Biochemist: The target is a KTSC domain-containing protein from Moraxellaceae, or possibly one domain of it: MKSEQIIYQEIKDILWSIIPPKESKIAFRGYIYDSPNQLGCHKILDDGQMELIEIPSGILLQLMYLMKDLQKCEIFSQKPWTHFKIIFSKNKMFEVDFAYIPKEDSWVNLIMKGISDLTEEEWKNTGIPKELWEERVRHKGTGTLGRPKSDFYK

The starting design is a 78-residue minibinder: FKLKASKQQVLSPKLRKLAERLEELVDKVKKEAKTLDEFGRLLTEEGQKIIKDATANEQEGFNMLKQEAIIEVWEEMQ

Computed backbone of the complex, before any changes:
Amino acid sequence: MKSEQIIYQEIKDILWSIIPPKESKIAFRGYIYDSPNQLGCHKILDDGQMELIEIPSGILLQLMYLMKDLQKCEIFSQKPWTHFKIIFSKNKMFEVDFAYIPKEDSWVNLIMKGISDLTEEEWKNTGIPKELWEERVRHKGTGTLGRPKSDFYK
Amino acid sequence: FKLKASKQQVLSPKLRKLAERLEELVDKVKKEAKTLDEFGRLLTEEGQKIIKDATANEQEGFNMLKQEAIIEVWEEMQ
């Protein structure tokens, strides 16, 4: 099993190859469960807005398996995570943030169950907290990668 | 093709039907594509036709299942 340091270097090398030229800052974000998994990159614009970087499937899979290997590193055995965000730039910025969200509490699980499409009457039959349903309706169509500040865990 | 990921989630009825259409699409696209990148691109293009009239939630869920289909196809090729 590769060390954490080697895995980070391989991630950096891939991100370097896909980052737009010169002075670009990107966010490499996603989540890793057994299933499902999602990850992607966005260019961070000067005003803080994010623009999707289209990545070939092969490269995305390389990054996914590197993140799965990272997740298994012994340094995380007592501090597991499911969600990650890596801020990267060619000016040597490499900042990593992790979060742990049980799958049953995750945005992706609620999307799969169709929560944001429920009417209020349908929602009442589900046992789901109203605040969580309302948040899902409000953020419908924003994708799971676009919710770094939501704190709906439970 | 059978998508393992669709059985590892609780899916809404509409997403279950979309997952079945995705499985059929995977079978078709696997015969046409020569590389994984071509497979992913074609699956995305054809998948968008399937979901163009779906709700935003259904489109998000479908795209997540599509990504899992790409993973599972790649694992078969190993």

How does it sit?

Structural biologist: The structures and outcomes here are all computed, so real binding may differ. The binder's stretch from Gln8 to Ser12 runs past the target's Ser35, Lys103, Met112 and Lys113. Its third helix meets target residues 56 to 61. Its fourth helix spans the site, from the target's Ile111 and Asp117, past Pro36 and Asn37, to Leu61 and Tyr65. Each variant is compared with the reference, meaning the best design so far.

Biochemist: Is the L11I/E75D variant predicted to bind the target worse?

Structural biologist: Yes, far worse. The binder's Leu11 rests against target Met112, which isoleucine hardly reaches, while Asp75 keeps the hydrogen bond to target Tyr65. Binder Gln8 also lets go of the target's Ser35 and Lys103. A disturbed loop may be responsible, but the two mutations can't be separated.

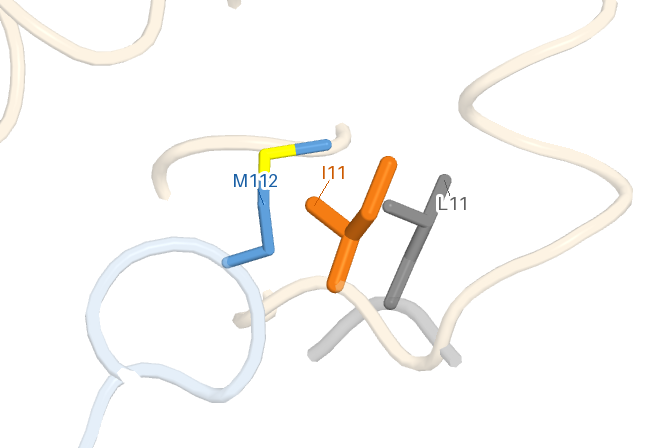
L11I beside target Met112, with the old side chain gray, the new one orange and target residues blue. Each close-up shows one of several predicted models, with close polar atoms joined by dashes; only those that persist from model to model count as bonds in the text.

Biochemist: Pick the word for the N57D variant's predicted binding: stronger or weaker?

Structural biologist: Stronger, and it becomes the reference. Aspartate keeps asparagine's packing on target Ile111 and hydrogen bond to Ser116. It exchanges a bond to the Ile111 backbone for one to Gly141, and adds a salt bridge with target Arg136. That charge pairing probably explains the gain.

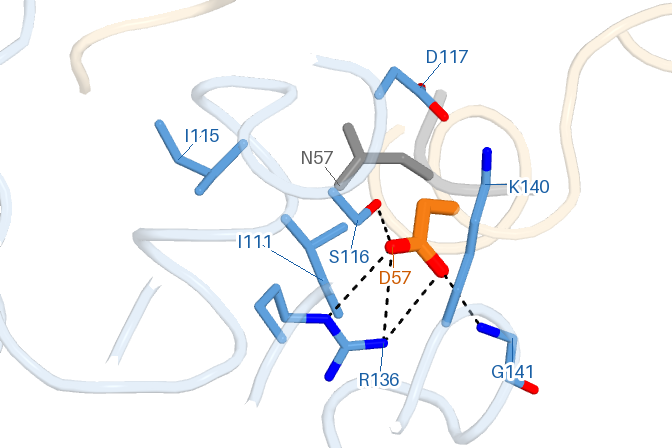
N57D with target Ile111, Ser116, Arg136 and Gly141.

Biochemist: In which direction does E68V push binding in the model?

Structural biologist: Sharply downward. Valine still touches target Pro36, but cannot make glutamate's hydrogen bond to the backbone of target Asn37. Binder Gln8 loses its hold too. This spot seems to need polar reach as well as packing.

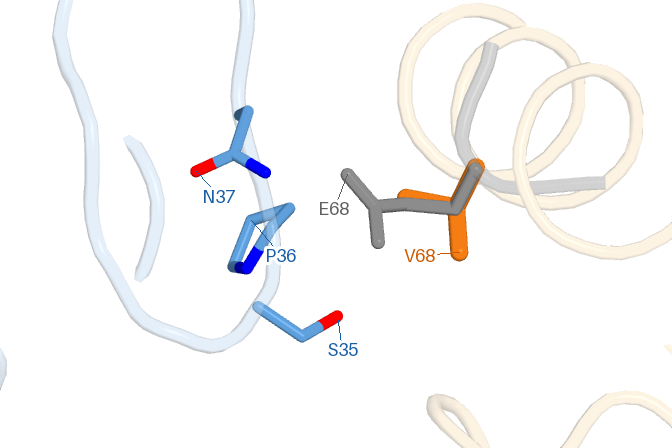
E68V with target Ser35, Pro36 and Asn37.

Biochemist: Can you tell me whether Q9L is expected to improve or worsen binding?

Structural biologist: It worsens it. The binder's Gln9 hydrogen-bonds to the target's Ser35 and Lys103, whereas leucine just leans on Pro36. Neighbouring Gln8 loses its hydrogen bonds as well, and new packing elsewhere apparently doesn't compensate.

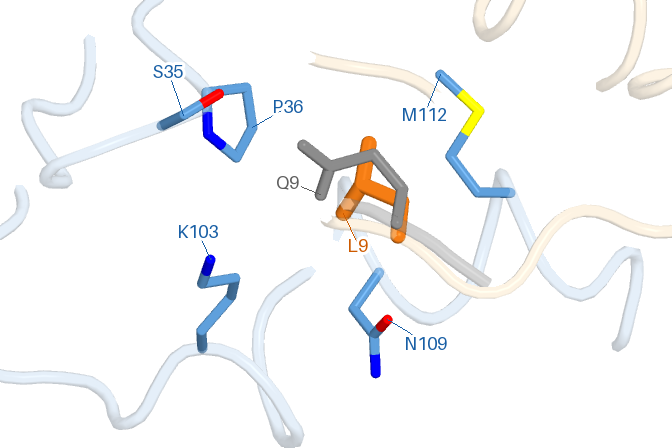
Q9L with target Ser35, Pro36, Lys103 and Met112.

Biochemist: Is the E75M version a better predicted binder than the reference?

Structural biologist: No, a poorer one. Glutamate accepts a hydrogen bond from target Tyr65, while methionine only grazes that residue. Losing a partner for the tyrosine hydroxyl is the likely cost.

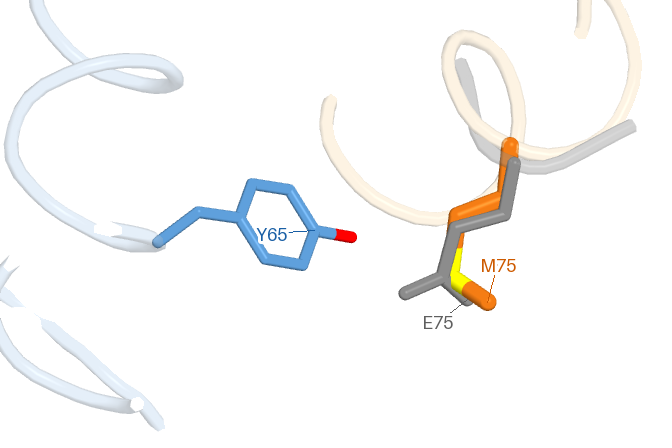
E75M beside target Tyr65.

Biochemist: Should we expect E60L/Q67R to bind worse?

Structural biologist: Yes, worse. Leucine lies against target Ile111 as glutamate does, and arginine gains packing on target Gln38, but binder Asp57 loses its bond to the backbone of target Gly141. These small shifts don't clearly explain the result or single out either mutation.

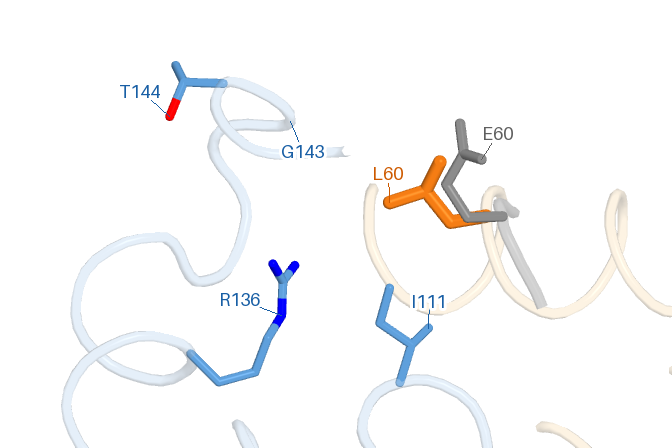
E60L with target Ile111, Arg136, Gly143 and Thr144.

Biochemist: Does I71W come out stronger or weaker in the prediction?

Structural biologist: Weaker. The binder's Ile71 nestles against the target's Leu61 and Met64. Tryptophan keeps these contacts and adds target Leu60, but binder Leu36 comes away from target Leu61. The large ring may crowd a patch that is already filled.

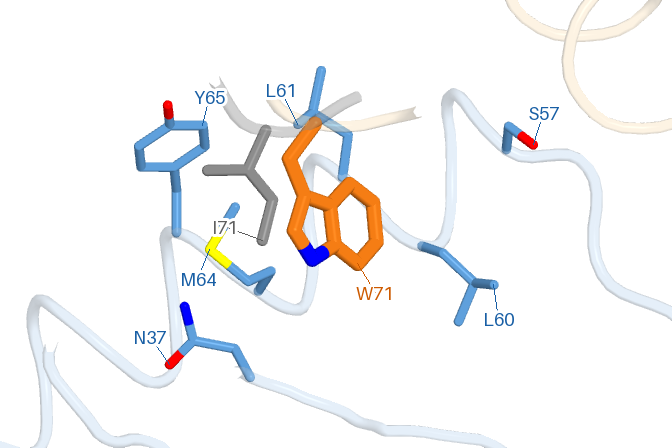
I71W with target Leu60, Leu61, Met64 and Tyr65.

Biochemist: Which way does V10Y/I71G move predicted binding?

Structural biologist: Far downward. Tyrosine keeps valine's contact with target Lys113 and adds Lys103, but the binder's Gln8 and Gln9 lose their bonds to Lys103. Glycine gives up the packing on the target's Leu61 and Met64, and tends to destabilize helices. Either mutation could be costly.

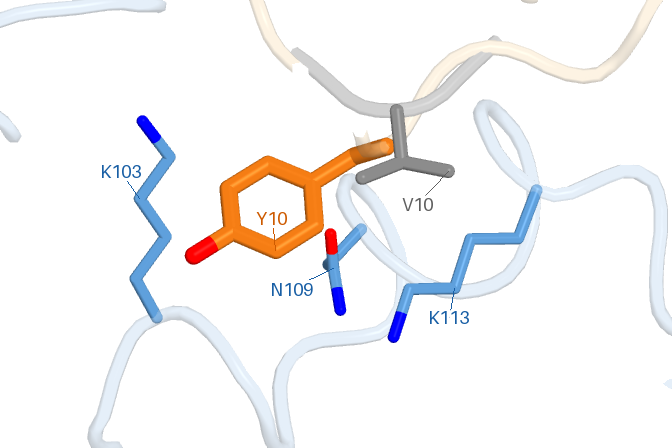
V10Y with target Lys103, Asn109 and Lys113.

Biochemist: Does L11R/I71V improve or worsen modelled binding?

Structural biologist: It worsens it greatly. The model can't place this binder reliably, so there are no new contacts to read. Arginine puts a charge where leucine meets target Met112, and valine shortens the side chain facing target Leu61, but I can't apportion the blame.

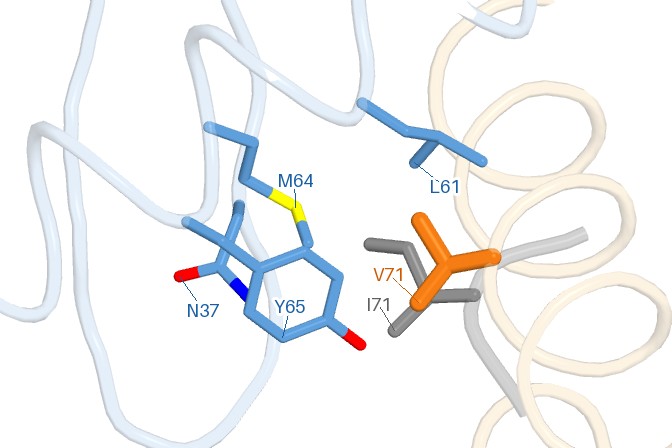
I71V with target Leu61, Met64 and Tyr65.

Biochemist: Is S12G/E68D expected to outdo the reference as a binder?

Structural biologist: No, it's much poorer. Gly12 keeps the backbone bond to target Met112, and Asp68 retains the target's Pro36 and Asn37 while adding a bond to Ser35. Yet binder Gln8 detaches from Ser35 and Lys103. Glycine may loosen the loop, or aspartate may compete for Ser35.

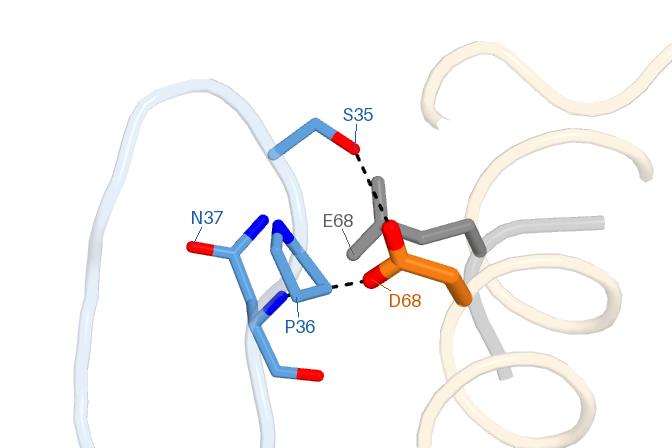
E68D with target Ser35, Pro36 and Asn37.

Biochemist: Is L11D going to bind worse, according to the model?

Structural biologist: Yes, much worse. Aspartate gains a salt bridge with target Lys113 and a backbone bond to Met112, but leucine's packing on Met112 disappears, as do binder Gln8's contacts. Together with the isoleucine and arginine variants, this suggests that leucine's greasy shape helps seat the loop.

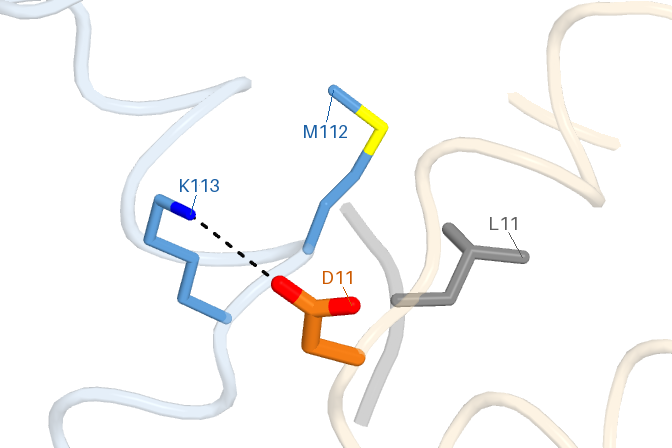
L11D with target Met112 and Lys113.

Biochemist: For V10F/T55R, is predicted binding stronger or weaker?

Structural biologist: Much weaker. Phenylalanine sits on target Lys113 as valine does. Threonine scarcely meets target Asp117, whereas arginine forms a salt bridge with it but also approaches the like-charged Lys140. The binder's Gln8 and Gln9 lose contacts with target Ser35. Repulsion or loop crowding could be the cause.

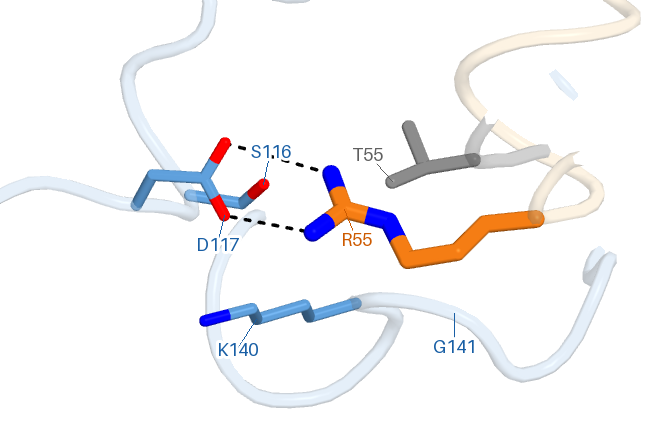
T55R with target Ser116, Asp117, Lys140 and Gly141.

Biochemist: Where does E60M/M64A push computed binding?

Structural biologist: Upward, so this becomes the reference, with N57D retained. Met60 keeps glutamate's contact with target Ile111 and extends to Arg147 and Pro148. Alanine gives up most of binder Met64's packing on the target's Pro36, Val108 and Met112. Elsewhere, binder Lys14 pairs with target Asp117, and binder Glu68 gains a further bond to target Asn37. The smaller residue may let the helix settle, though neither mutation can be credited alone.

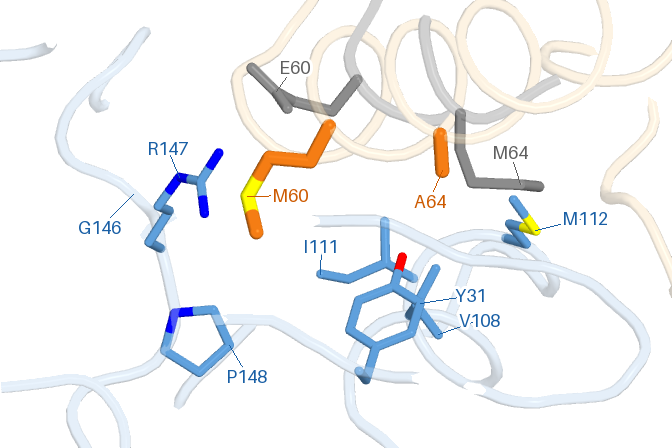
E60M/M64A with target Val108, Ile111, Met112, Arg147 and Pro148.

Biochemist: Is D37G predicted to improve binding or worsen it?

Structural biologist: It worsens it considerably. The binder's Asp37 rests on target Pro56 and hydrogen-bonds to the backbone of Ser57 and Gly58, probably capping the start of that target helix. Glycine makes no lasting contact, and binder Leu36 slips off target Ser57.

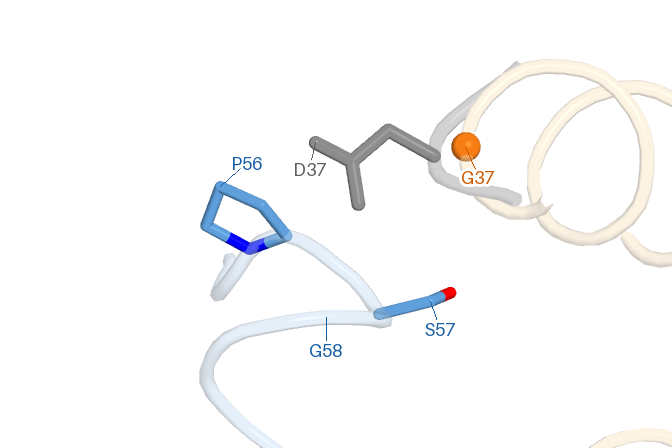
D37G with target Pro56, Ser57 and Gly58.

Biochemist: Does the model make E68Y a better binder than the reference?

Structural biologist: No, a far poorer one, with no dependable bound arrangement. Glutamate packs on target Pro36 and bonds to Asn37, and a bulky ring may not fit there. Given the valine and aspartate variants, both length and charge may matter.

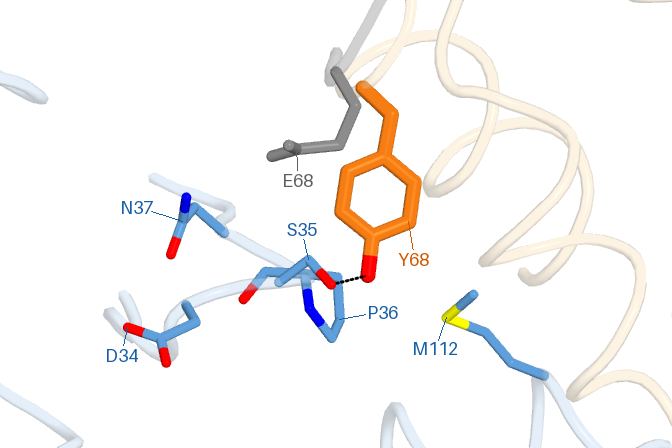
E68Y with target Ser35, Pro36 and Asn37.

Biochemist: Is D57S expected to bind worse?

Structural biologist: Yes, far worse. Serine loses the salt bridge with target Arg136 and the bond to Ser116, and only brushes Ile111. Since asparagine also does less well than aspartate, the negative charge looks important.

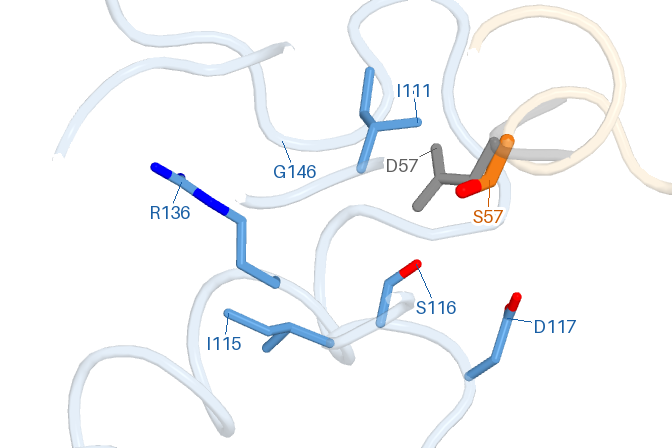
D57S with target Ile111, Ser116 and Arg136.

Biochemist: What about Q9L on the current reference: stronger or weaker predicted binding?

Structural biologist: Much weaker. Leucine now retains the contact with target Met112, but the hydrogen bonds to Ser35 and Lys103 vanish again, and binder Gln8 detaches. In both backgrounds, glutamine's amide appears to hold this segment in place.

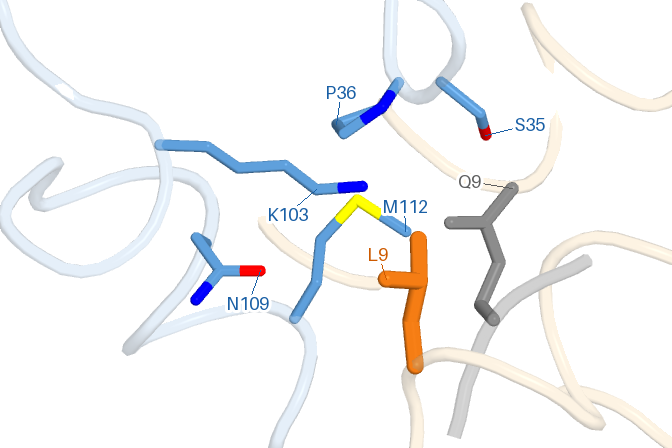
Q9L with target Ser35, Lys103 and Met112.

Biochemist: In which direction does L36I/I70V shift predicted binding?

Structural biologist: Nowhere; it stays about level, and the reference stands. Isoleucine touches target Ser57 more lightly than leucine, and binder residue 70 only skims the target either way. Binder Lys14's salt bridge to target Asp117 goes with little apparent cost.

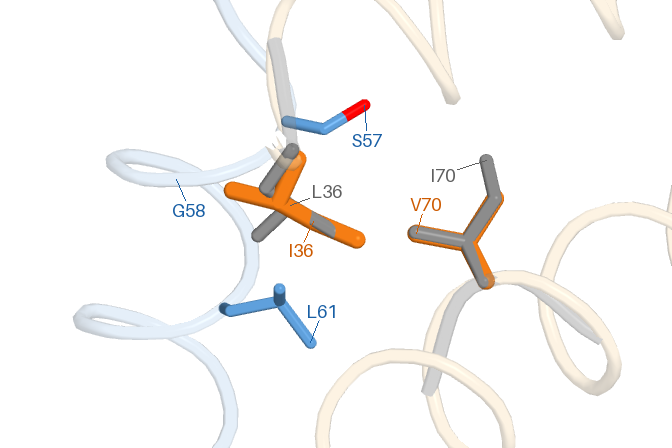
L36I/I70V with target Ser57, Gly58 and Leu61.

Biochemist: Which design is best overall?

Structural biologist: The one carrying N57D/E60M/M64A, which has a confidently modelled interface and is predicted to bind far better than the start: FKLKASKQQVLSPKLRKLAERLEELVDKVKKEAKTLDEFGRLLTEEGQKIIKDATADEQMGFNALKQEAIIEVWEEMQ

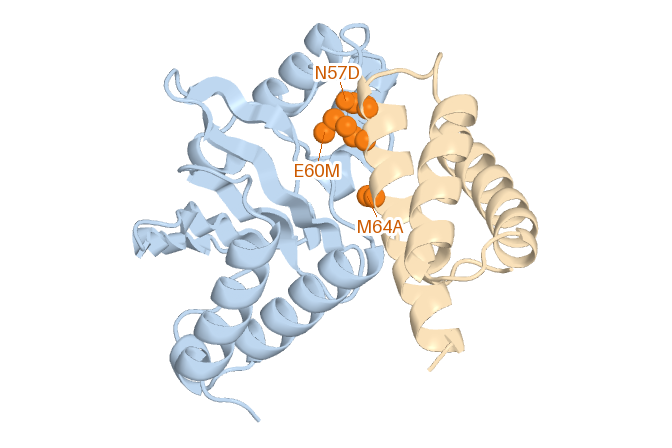
The final complex, with the target pale blue, the binder pale orange and side chains that differ from the start as orange spheres.

Biochemist: So what does this target want from a binder?

Structural biologist: The predictions favor carboxylates at particular binder positions: Asp57 for target Arg136 and Ser116, Asp37 for the backbone of target Ser57 and Gly58, Glu68 for target Asn37, and Glu75 for target Tyr65. They favor well-fitted hydrophobic side chains between these: Leu11 on target Met112, Ile71 on target Leu61 and Met64, and Met60 toward target Ile111 and Pro148, supported only in combination with Ala64. The binder's loop does best with polar Gln9 and with Gln8 seated against target Ser35 and Lys103, an arrangement disturbed in many of the poorest variants.

Binder positions 36 and 70 appear to tolerate conservative changes. The predictions argue against removing those hydrogen-bonding groups, putting large rings at 68 or 71, or trading Leu11's packing for a charge, even one that makes a new salt bridge.